# Nanobody replacements against a Spiribacter AIG2-like protein

The target is a gamma-glutamylcyclotransferase AIG2-like domain-containing protein from Spiribacter, possibly a single domain of it. The binder is a 120-residue nanobody.

Target sequence: MKRIFVYGLLRPGFEGAGLLGDARPLGAATTSGLLYDLGGYPGLVPGAGVVHGEICAVDDTRLPALDAFEDYNPADPAGSLYIRTAMTAWLVASGEAIPVQAYRYNRPVPEHAWIPDGDYARYAAGRG

Starting nanobody: QVQLQESGGGLVQPGGSLRLSCAASGSPDHFYLTGWYRQTPGNQRELVATISKDERTLYADSLKGRFTISRENAENTVYLQMNSLKPEDTAIYYCKYREYITDGEILVYWGQGTQVTVSS

Here is the predicted structure of the unmutated complex.
């Protein structure tokens, strides 16, 4: 089992949610970083901000599918658009710190596309 | 501006086969993840299959080896081979292309959809 922090298209109600299969939800969470709108896809990068999402416990057999969806190639991380990276997330309900993995964007970001409140679900709903 | 041209849908009996194709205008070197989605009336589009730029494939659990996605980069075309079709496969099928451009943007393109109908 791996704990995945999802902040974009893998969240409930988005196109990749079904790839999580029977994942067990741990609940709403935040992590440190900055969030950018990359053209209908969010990108999480390092930085002094707060990003909102959820933590799900997924079977390890799901990881190849999630990696493929995010264009992460473990054999070529430098050539990947996203990299599955270890980080810490905090459960909103309890404040508990959870070691997680998340897909961090691995390209330069368009600085003007910063999402200030770090919440892609709210950002996408407000855009239509 | 990239345009997508879907073809290959139609009416087929249960147990039959269809091959969908999706051709994109533009250079194949710019397309990362491509794939097929389907939609029934009153429901959201659901993922069917994707193929990455390095040809790693991904299928929805419900398909269980009945569908095969492939890509032909010289023609900038993605195919979906659908075998052992069932009435529940009836849907509009949409191709999706994802393009990374050098400014750090990801551009998403959707086809207009092709109807697949499986009935006796």
């Amino acid at each position: 089992m791996k704990r995945i922090f999802v902040y974009g298209l893998l969240r409930p109600g988005f196109e990749g949610a079904g790839l999580l299969g029977d994942a067990r939800p741990l609940g709403a969470a935040t992590t440190s970083g900055l969030l950018y709108d990359l053209g209908g896809y969010p990108g999480l990068v390092p930085g002094a901000g707060v990003v909102h999402g959820e933590i799900c416990a997924v079977d390890d057999t799901r990881l190849p599918a999630l990696d493929a969806f995010e264009d992460y190639n473990p054999a070529d991380p430098a050539g990947s658009l996203y990299i599955r990276t270890a980080m810490t997330a905090w459960l909103v309900a309890s404040g508990e710190a959870i070691p997680v993995q998340a897909y961090r964007y691995n390209r330069p970001v368009p600085e003007h596309a910063w999402i200030p409140d770090g919440d892609y679900a709210r950002y996408a709903a407000g855009r239509g | 501006q990239v345009q997508l041209q879907e073809s290959g849908g139609g009416l087929v009996q249960p147990g039959g086969s269809l091959r969908l194709s999706c051709a994109a205008s533009g250079s194949p070197d710019h397309f990362y993840l491509t794939g097929w989605y389907r939609q029934t009336p009153g429901n959201q589009r659901e993922l069917v299959a994707t193929i990455s730029k390095d040809e790693r494939t991904l299928y929805a659990d419900s398909l269980k080896g009945r569908f095969t996605i492939s890509r032909e980069n010289a023609e900038n075309t993605v195919y979906l081979q659908m075998n052992s079709l069932k009435p529940e496969d009836t849907a509009i099928y949409y191709c999706k292309y994802r393009e990374y451009i050098t400014d750090g943007e990801i551009l998403v393109y959707w086809g207009q959809g092709t109807q697949v109908t499986v009935s006796s």

Numbering is sequential along each chain, with no antibody scheme. The site on the target combines a helical surface around Leu19, Ala65, Ala68 and Phe69 with loops bearing Leu38, Tyr41, Leu81 and the acidic Glu15 and Asp71.

Every structure here, and every gain, loss or neutral effect, is a computational estimate rather than a measurement. Each mutant is compared with the template, the best design so far.

## Arg56Met + Leu58Ala

When Arg56Met + Leu58Ala is introduced into the starting nanobody, predicted binding improves greatly. In CDR2, Arg56 lies against target Asn73 and hydrogen-bonds to the Tyr72 backbone. Met56 trades that bond for contact with target Ala68, while Ala58 keeps leucine's partners, target Leu19 and Ala65. Binder Arg98 loses its hydrogen bond to the target's Phe69 backbone.

A flexible nonpolar chain and a small neighbour may fit the helical surface better, though their contributions cannot be separated. Both enter the template.

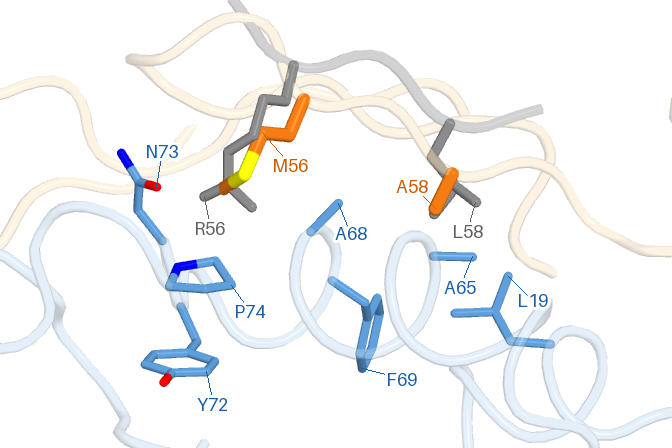
Arg56Met + Leu58Ala near target Leu19, Ala65, Ala68 and Asn73, with old side chains gray, new ones orange and target residues blue. These views use one predicted model apiece and draw its polar contacts as dashes; the text follows the consensus of the predictions, so the two can differ.

## Arg98Glu

The short version for Arg98Glu: likely much worse binding. Arg98 in CDR3 rests against target Tyr41, whereas the mutant cannot be placed reliably, so its contacts are unknown. Target Glu15, Glu70 and Asp71 are nearby and would plausibly repel a glutamate. The template keeps arginine.

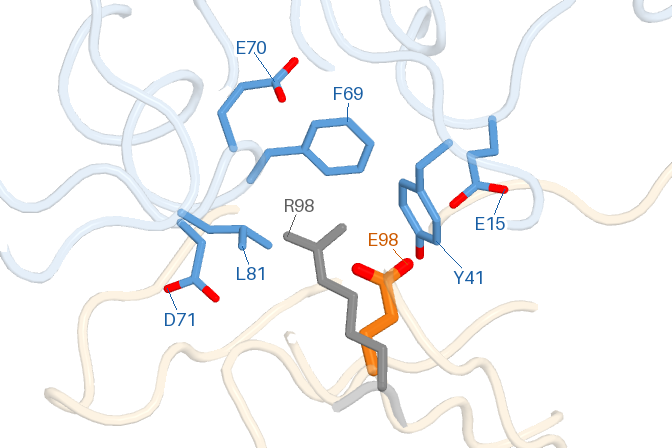
Arg98Glu laid onto the template's pose, near target Glu15, Tyr41, Glu70 and Asp71.

## Phe31Ile

Phe31Ile seems to leave predicted affinity intact. Neither side chain at this CDR1 position holds a lasting contact with the target. Binder Leu33 gains contact with target Asp71, and binder Arg98 recovers its bond to the target's Phe69 backbone, without evident benefit. The template is unchanged.

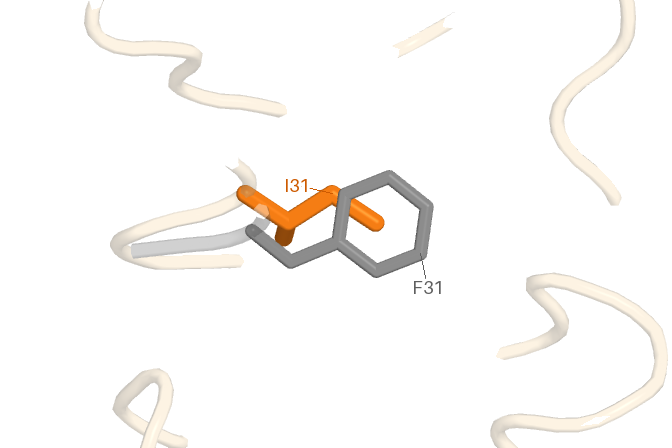
Phe31Ile, with no target residue close enough to draw.

## Phe31Ile + Glu105Leu

The calculations indicate that Phe31Ile + Glu105Leu favors complex formation. Residue 31 stays out of the interface. In CDR3, Glu105 only grazes target Leu38 and Pro110, while Leu105 settles against both. Binder Arg98 also gains a salt bridge to target Glu15.

Since Phe31Ile alone is neutral, the gain probably comes from matching leucine to a nonpolar patch. Both replacements are carried forward.

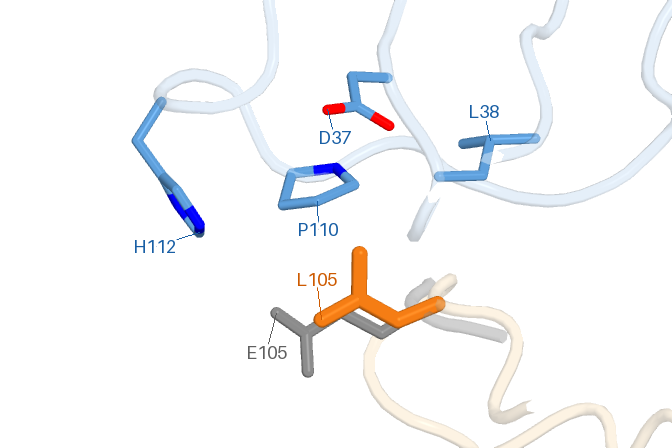
Glu105Leu beside target Asp37, Leu38, Pro110 and His112.

## Lys96Arg

Built from the template, the Lys96Arg mutant is predicted to be the weaker binder. Arginine preserves this CDR3 lysine's salt bridge to target Glu15 and adds a hydrogen bond to target Tyr41, but binder Ala58 loses contact with target Leu19. The local contacts do not explain the decline; the larger charged group may shift how the binder sits. Lys96 stays.

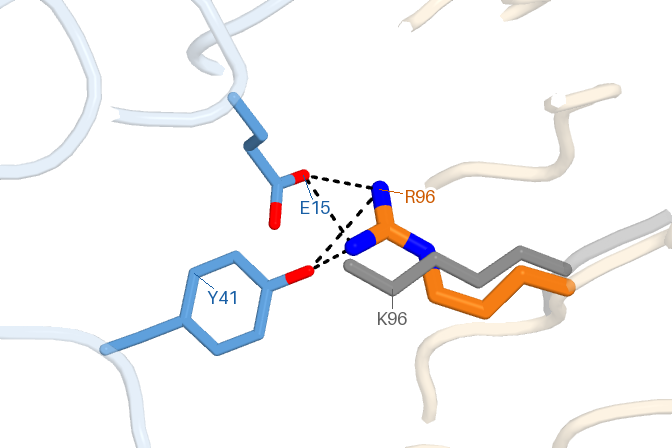
Lys96Arg with target Glu15 and Tyr41.

## Tyr32Asn

When Tyr32Asn is introduced into the template, modelled binding weakens. The CDR1 tyrosine lies against target Asp71 and Leu81, which the shorter asparagine scarcely reaches. Binder Leu33 also loses target Phe69, and binder Arg98 its salt bridge to target Glu15. In this template, the ring's coverage may help seat the loop, and Tyr32 is retained.

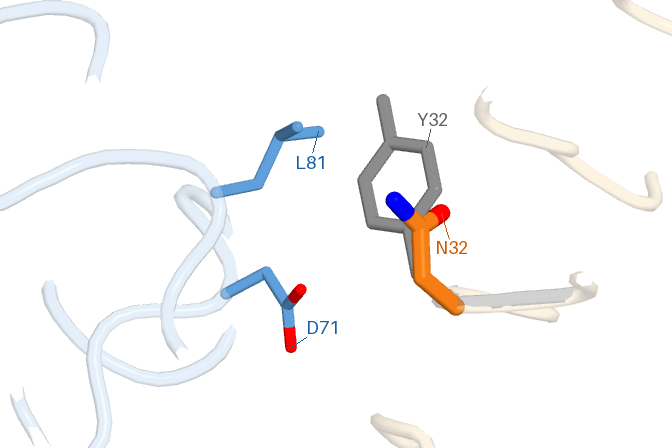
Tyr32Asn next to target Asp71 and Leu81.

## Thr34Met

The short version for Thr34Met: better binding is expected. Neither residue at this CDR1 position steadily touches the target, yet the surrounding contacts change. Binder Tyr32 gains a hydrogen bond to target Arg107, the binder's Leu33 backbone gains one to target Asp71, and binder Ser52 meets target Ala68. Target Asp71 loses a salt bridge with binder Lys53 but also escapes the like charge of binder Asp54.

Methionine probably acts indirectly, by adjusting how the loops are supported. It joins the template.

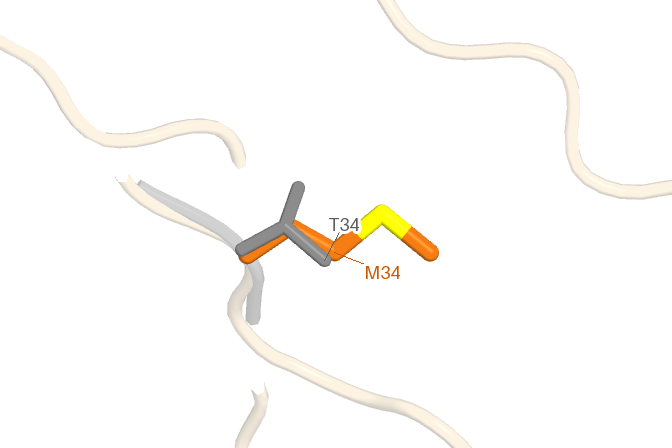
Thr34Met, with no target residue near enough to show.

## Ile106Leu

Ile106Leu seems to enhance computed affinity. Both CDR3 residues touch target Leu38 and Tyr41 and share a main-chain hydrogen bond with Leu38. Leucine gives up target Leu81, and binder Lys53 loses a bond to the target's Gly79 backbone. These losses do not explain a gain, though moving the side-chain branch outward might ease the fit. Leu106 is carried forward.

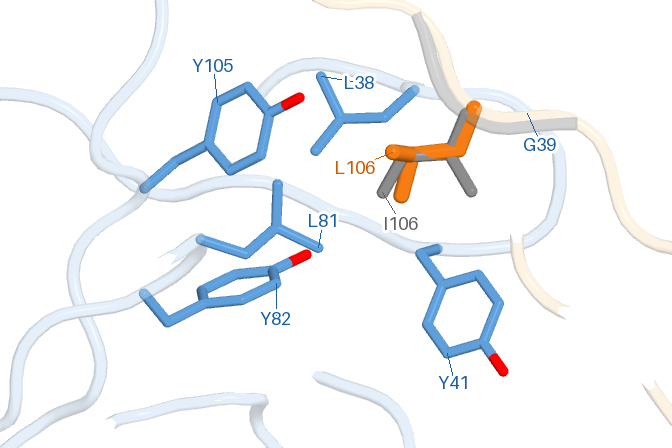
Ile106Leu among target Leu38, Tyr41 and Leu81.

## Tyr100Asp

The calculations indicate that Tyr100Asp strongly disfavors complex formation. Tyr100 in CDR3 lies against target Leu81 and Arg107. Aspartate still touches the leucine and forms a salt bridge with the arginine, but binder Leu33 loses its bond to target Asp71, and binder Ser52 leaves target Ala68 and Asp71.

The new ion pair probably cannot repay the cost of swapping a broad, largely nonpolar surface for a charge beside leucine. The template keeps Tyr100.

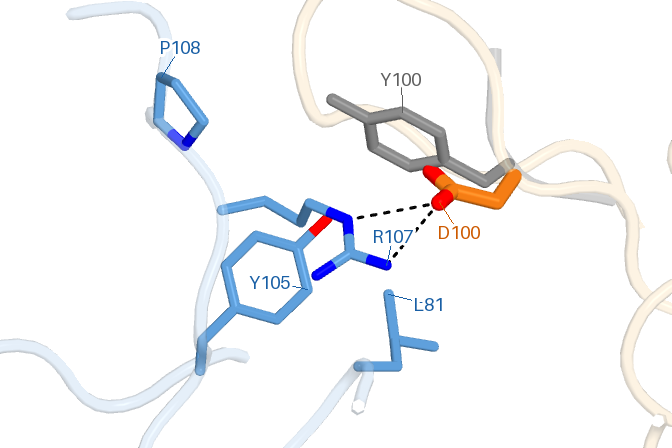
Tyr100Asp near target Leu81, Tyr105 and Arg107.

## Gly104Ser + Leu106Ile

Made from the template, the Gly104Ser + Leu106Ile mutant is predicted to bind far more weakly. The backbone hydrogen bond from Gly104 to target Tyr105 disappears, and serine only brushes target Pro108 and Pro110. Ile106 keeps its side-chain partners but loses the main-chain bond to target Leu38, which binder Leu105 also releases.

Restoring isoleucine undoes an earlier gain, but Ile106 previously supported that bond. Serine may therefore add to the damage by distorting a turn that needs glycine's flexibility. Neither replacement is kept.

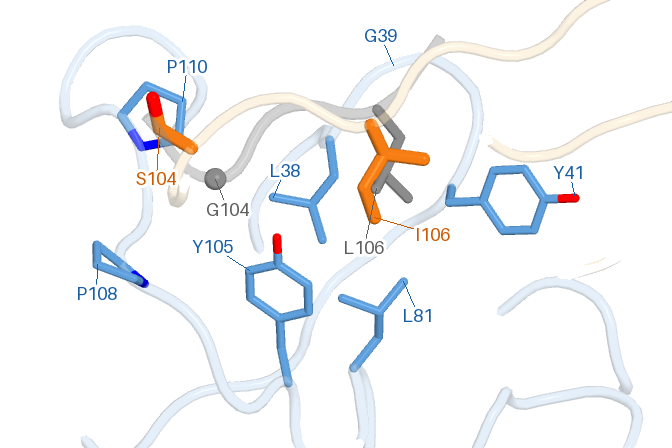
Gly104Ser + Leu106Ile with target Leu38, Tyr41, Tyr105, Pro108 and Pro110.

## Asp54Arg

When Asp54Arg is introduced into the template, predicted binding falls sharply. Asp54 in CDR2 hydrogen-bonds to target Asn73 while sitting near the like charge of target Asp76. Arginine removes that repulsion and still touches the asparagine, but makes no bond to it. Hydrogen bonds from binder Tyr32 and Leu33 vanish too. A short acceptor seems to matter more here than charge matching, and Asp54 stays.

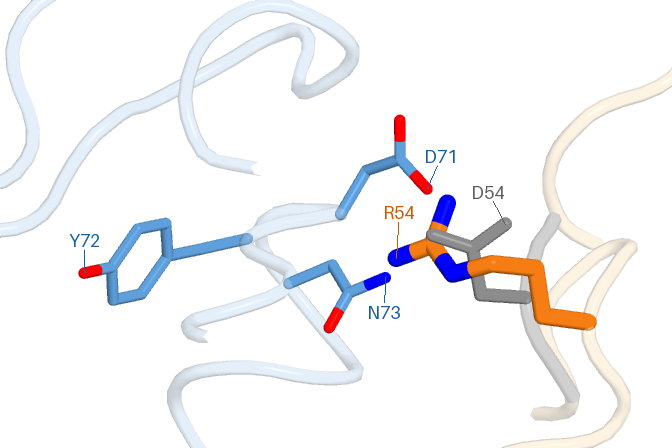
Asp54Arg beside target Asp71, Tyr72 and Asn73.

## Thr50Lys + Asp103Phe

The short version for Thr50Lys + Asp103Phe: far worse binding is expected. In the template, Thr50 in CDR2 skims target Phe69, and Asp103 in CDR3 skims target Pro108, Val109 and Pro110. The mutant yields no trustworthy bound arrangement. A long, charged lysine might crowd the nonpolar helical surface, but either replacement could be responsible. Both are dropped.

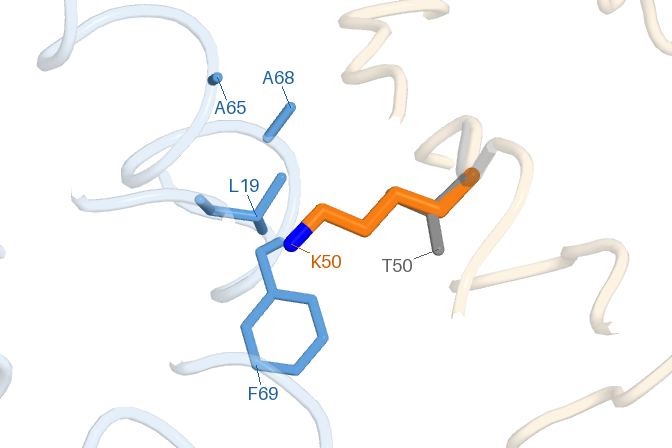
Thr50Lys laid onto the template's pose, near target Leu19, Ala65, Ala68 and Phe69.

## Ala58Tyr

Ala58Tyr seems to diminish modelled affinity severely. Tyrosine touches target Leu19 and Ala65 just as alanine does, but the binder's framework Leu47 loses target Leu19. The ring may prop the surfaces apart, which would agree with the earlier gain by a pair that includes Leu58Ala. Alanine remains.

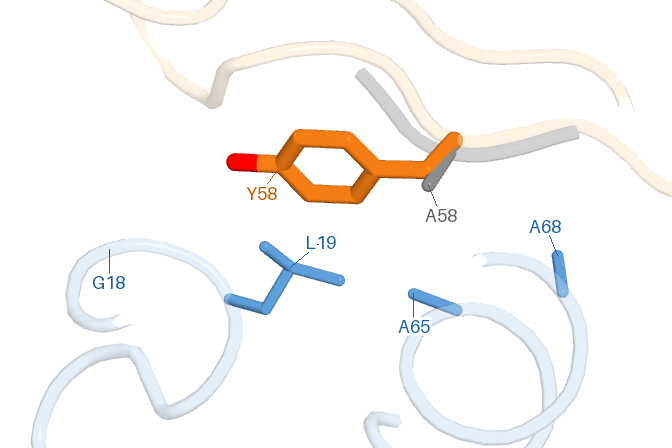
Ala58Tyr facing target Gly18, Leu19, Ala65 and Ala68.

## Ser52Thr + Arg98Lys

The calculations indicate that Ser52Thr + Arg98Lys heavily disfavors complex formation. In CDR2, Thr52 keeps target Ala68 but loses Asp71. Lys98 retains the contact with target Tyr41 and the salt bridge to Asp71, but lacks arginine's bond to the Phe69 backbone. Binder Leu33 and Lys53 both lose backbone bonds to target Asp71.

These conservative replacements appear to disturb a closely fitted network, though this pair alone cannot divide the blame. The template is unchanged.

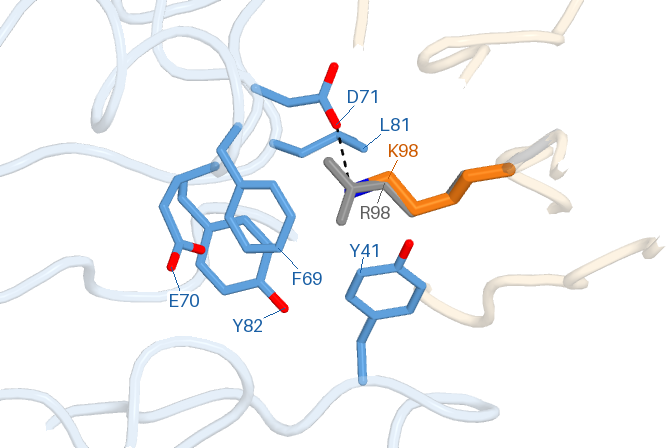
Arg98Lys among target Tyr41, Phe69 and Asp71.

## Tyr32Asn + Tyr100Leu

Built from the template, the Tyr32Asn + Tyr100Leu mutant is predicted to bind about equally well. Asn32 loses tyrosine's bond to target Arg107 and hardly reaches target Asp71 and Leu81. Leu100 keeps target Leu81 but releases Arg107. Elsewhere, binder Leu33 and Ser52 lose contacts, while binder Met56 gains target Tyr72 and binder Asp61 forms a main-chain bond with target Gly18.

Tyr32Asn alone is unfavorable in an earlier template, so either Leu100 or the intervening replacements may compensate. The pair is not adopted.

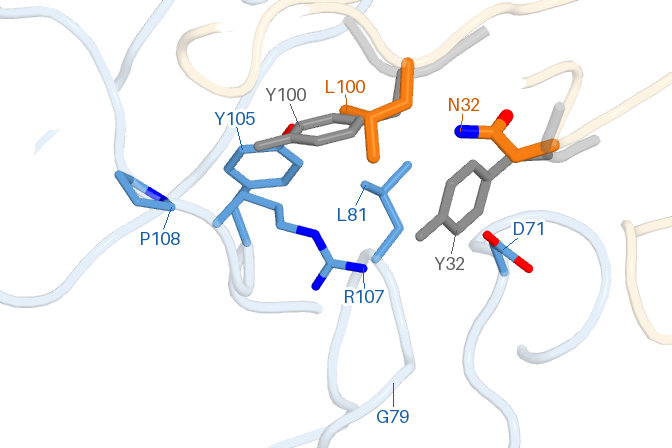
Tyr32Asn + Tyr100Leu around target Asp71, Leu81 and Arg107.

## Ser52Thr

When Ser52Thr alone is introduced into the template, computed binding is greatly weakened. Threonine keeps serine's contacts with target Ala68 and Asp71. However, binder Leu33 leaves target Phe69, and the backbone bonds from binder Leu33 and Lys53 to target Asp71 break again. The extra methyl group probably crowds this junction, and could suffice to explain the result with Arg98Lys. Ser52 stays.

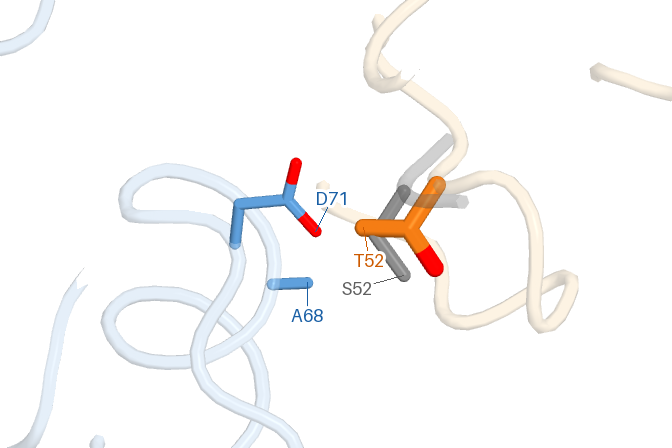
Ser52Thr beside target Ala68 and Asp71.

## The resulting design

The best design carries Phe31Ile + Thr34Met + Arg56Met + Leu58Ala + Glu105Leu + Ile106Leu. It is predicted to bind far better than the starting nanobody, and its interface is modelled with confidence.

Final sequence: QVQLQESGGGLVQPGGSLRLSCAASGSPDHIYLMGWYRQTPGNQRELVATISKDEMTAYADSLKGRFTISRENAENTVYLQMNSLKPEDTAIYYCKYREYITDGLLLVYWGQGTQVTVSS

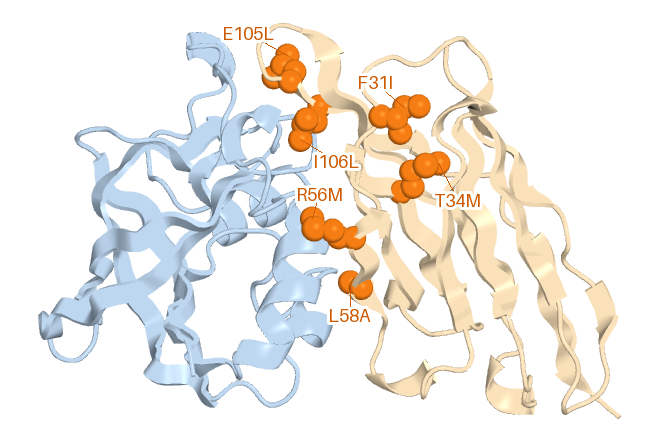
The whole final complex, with the target pale blue, the binder pale orange and side chains that differ from the start as orange spheres.

## What this target wants

The predictions favor nonpolar side chains on two patches. Binder Met56 and a small Ala58, introduced together, join Leu33 and Leu47 on the helical surface. Binder Leu105, Leu106 and Val108 cover target Leu38, Tyr41 and Pro110. Met34 appears to help from within the binder, while position 31 accepts phenylalanine or isoleucine.

They also favor precise polar partners: binder Lys96 for target Glu15, binder Asp54 for target Asn73, and binder Arg98 plus the Leu33 and Lys53 backbones for target Asp71. Tyrosines at binder positions 32 and 100 suit target Leu81 and Arg107, although asparagine and leucine together are tolerated there.

In the binder, the predictions argue against negative charge at 98 or 100, arginine at 54 or 96, extra bulk at 52 or 58, the Lys50 and Phe103 pair, and probably the loss of Gly104. A new salt bridge or hydrogen bond offers little expected benefit when contacts elsewhere come apart.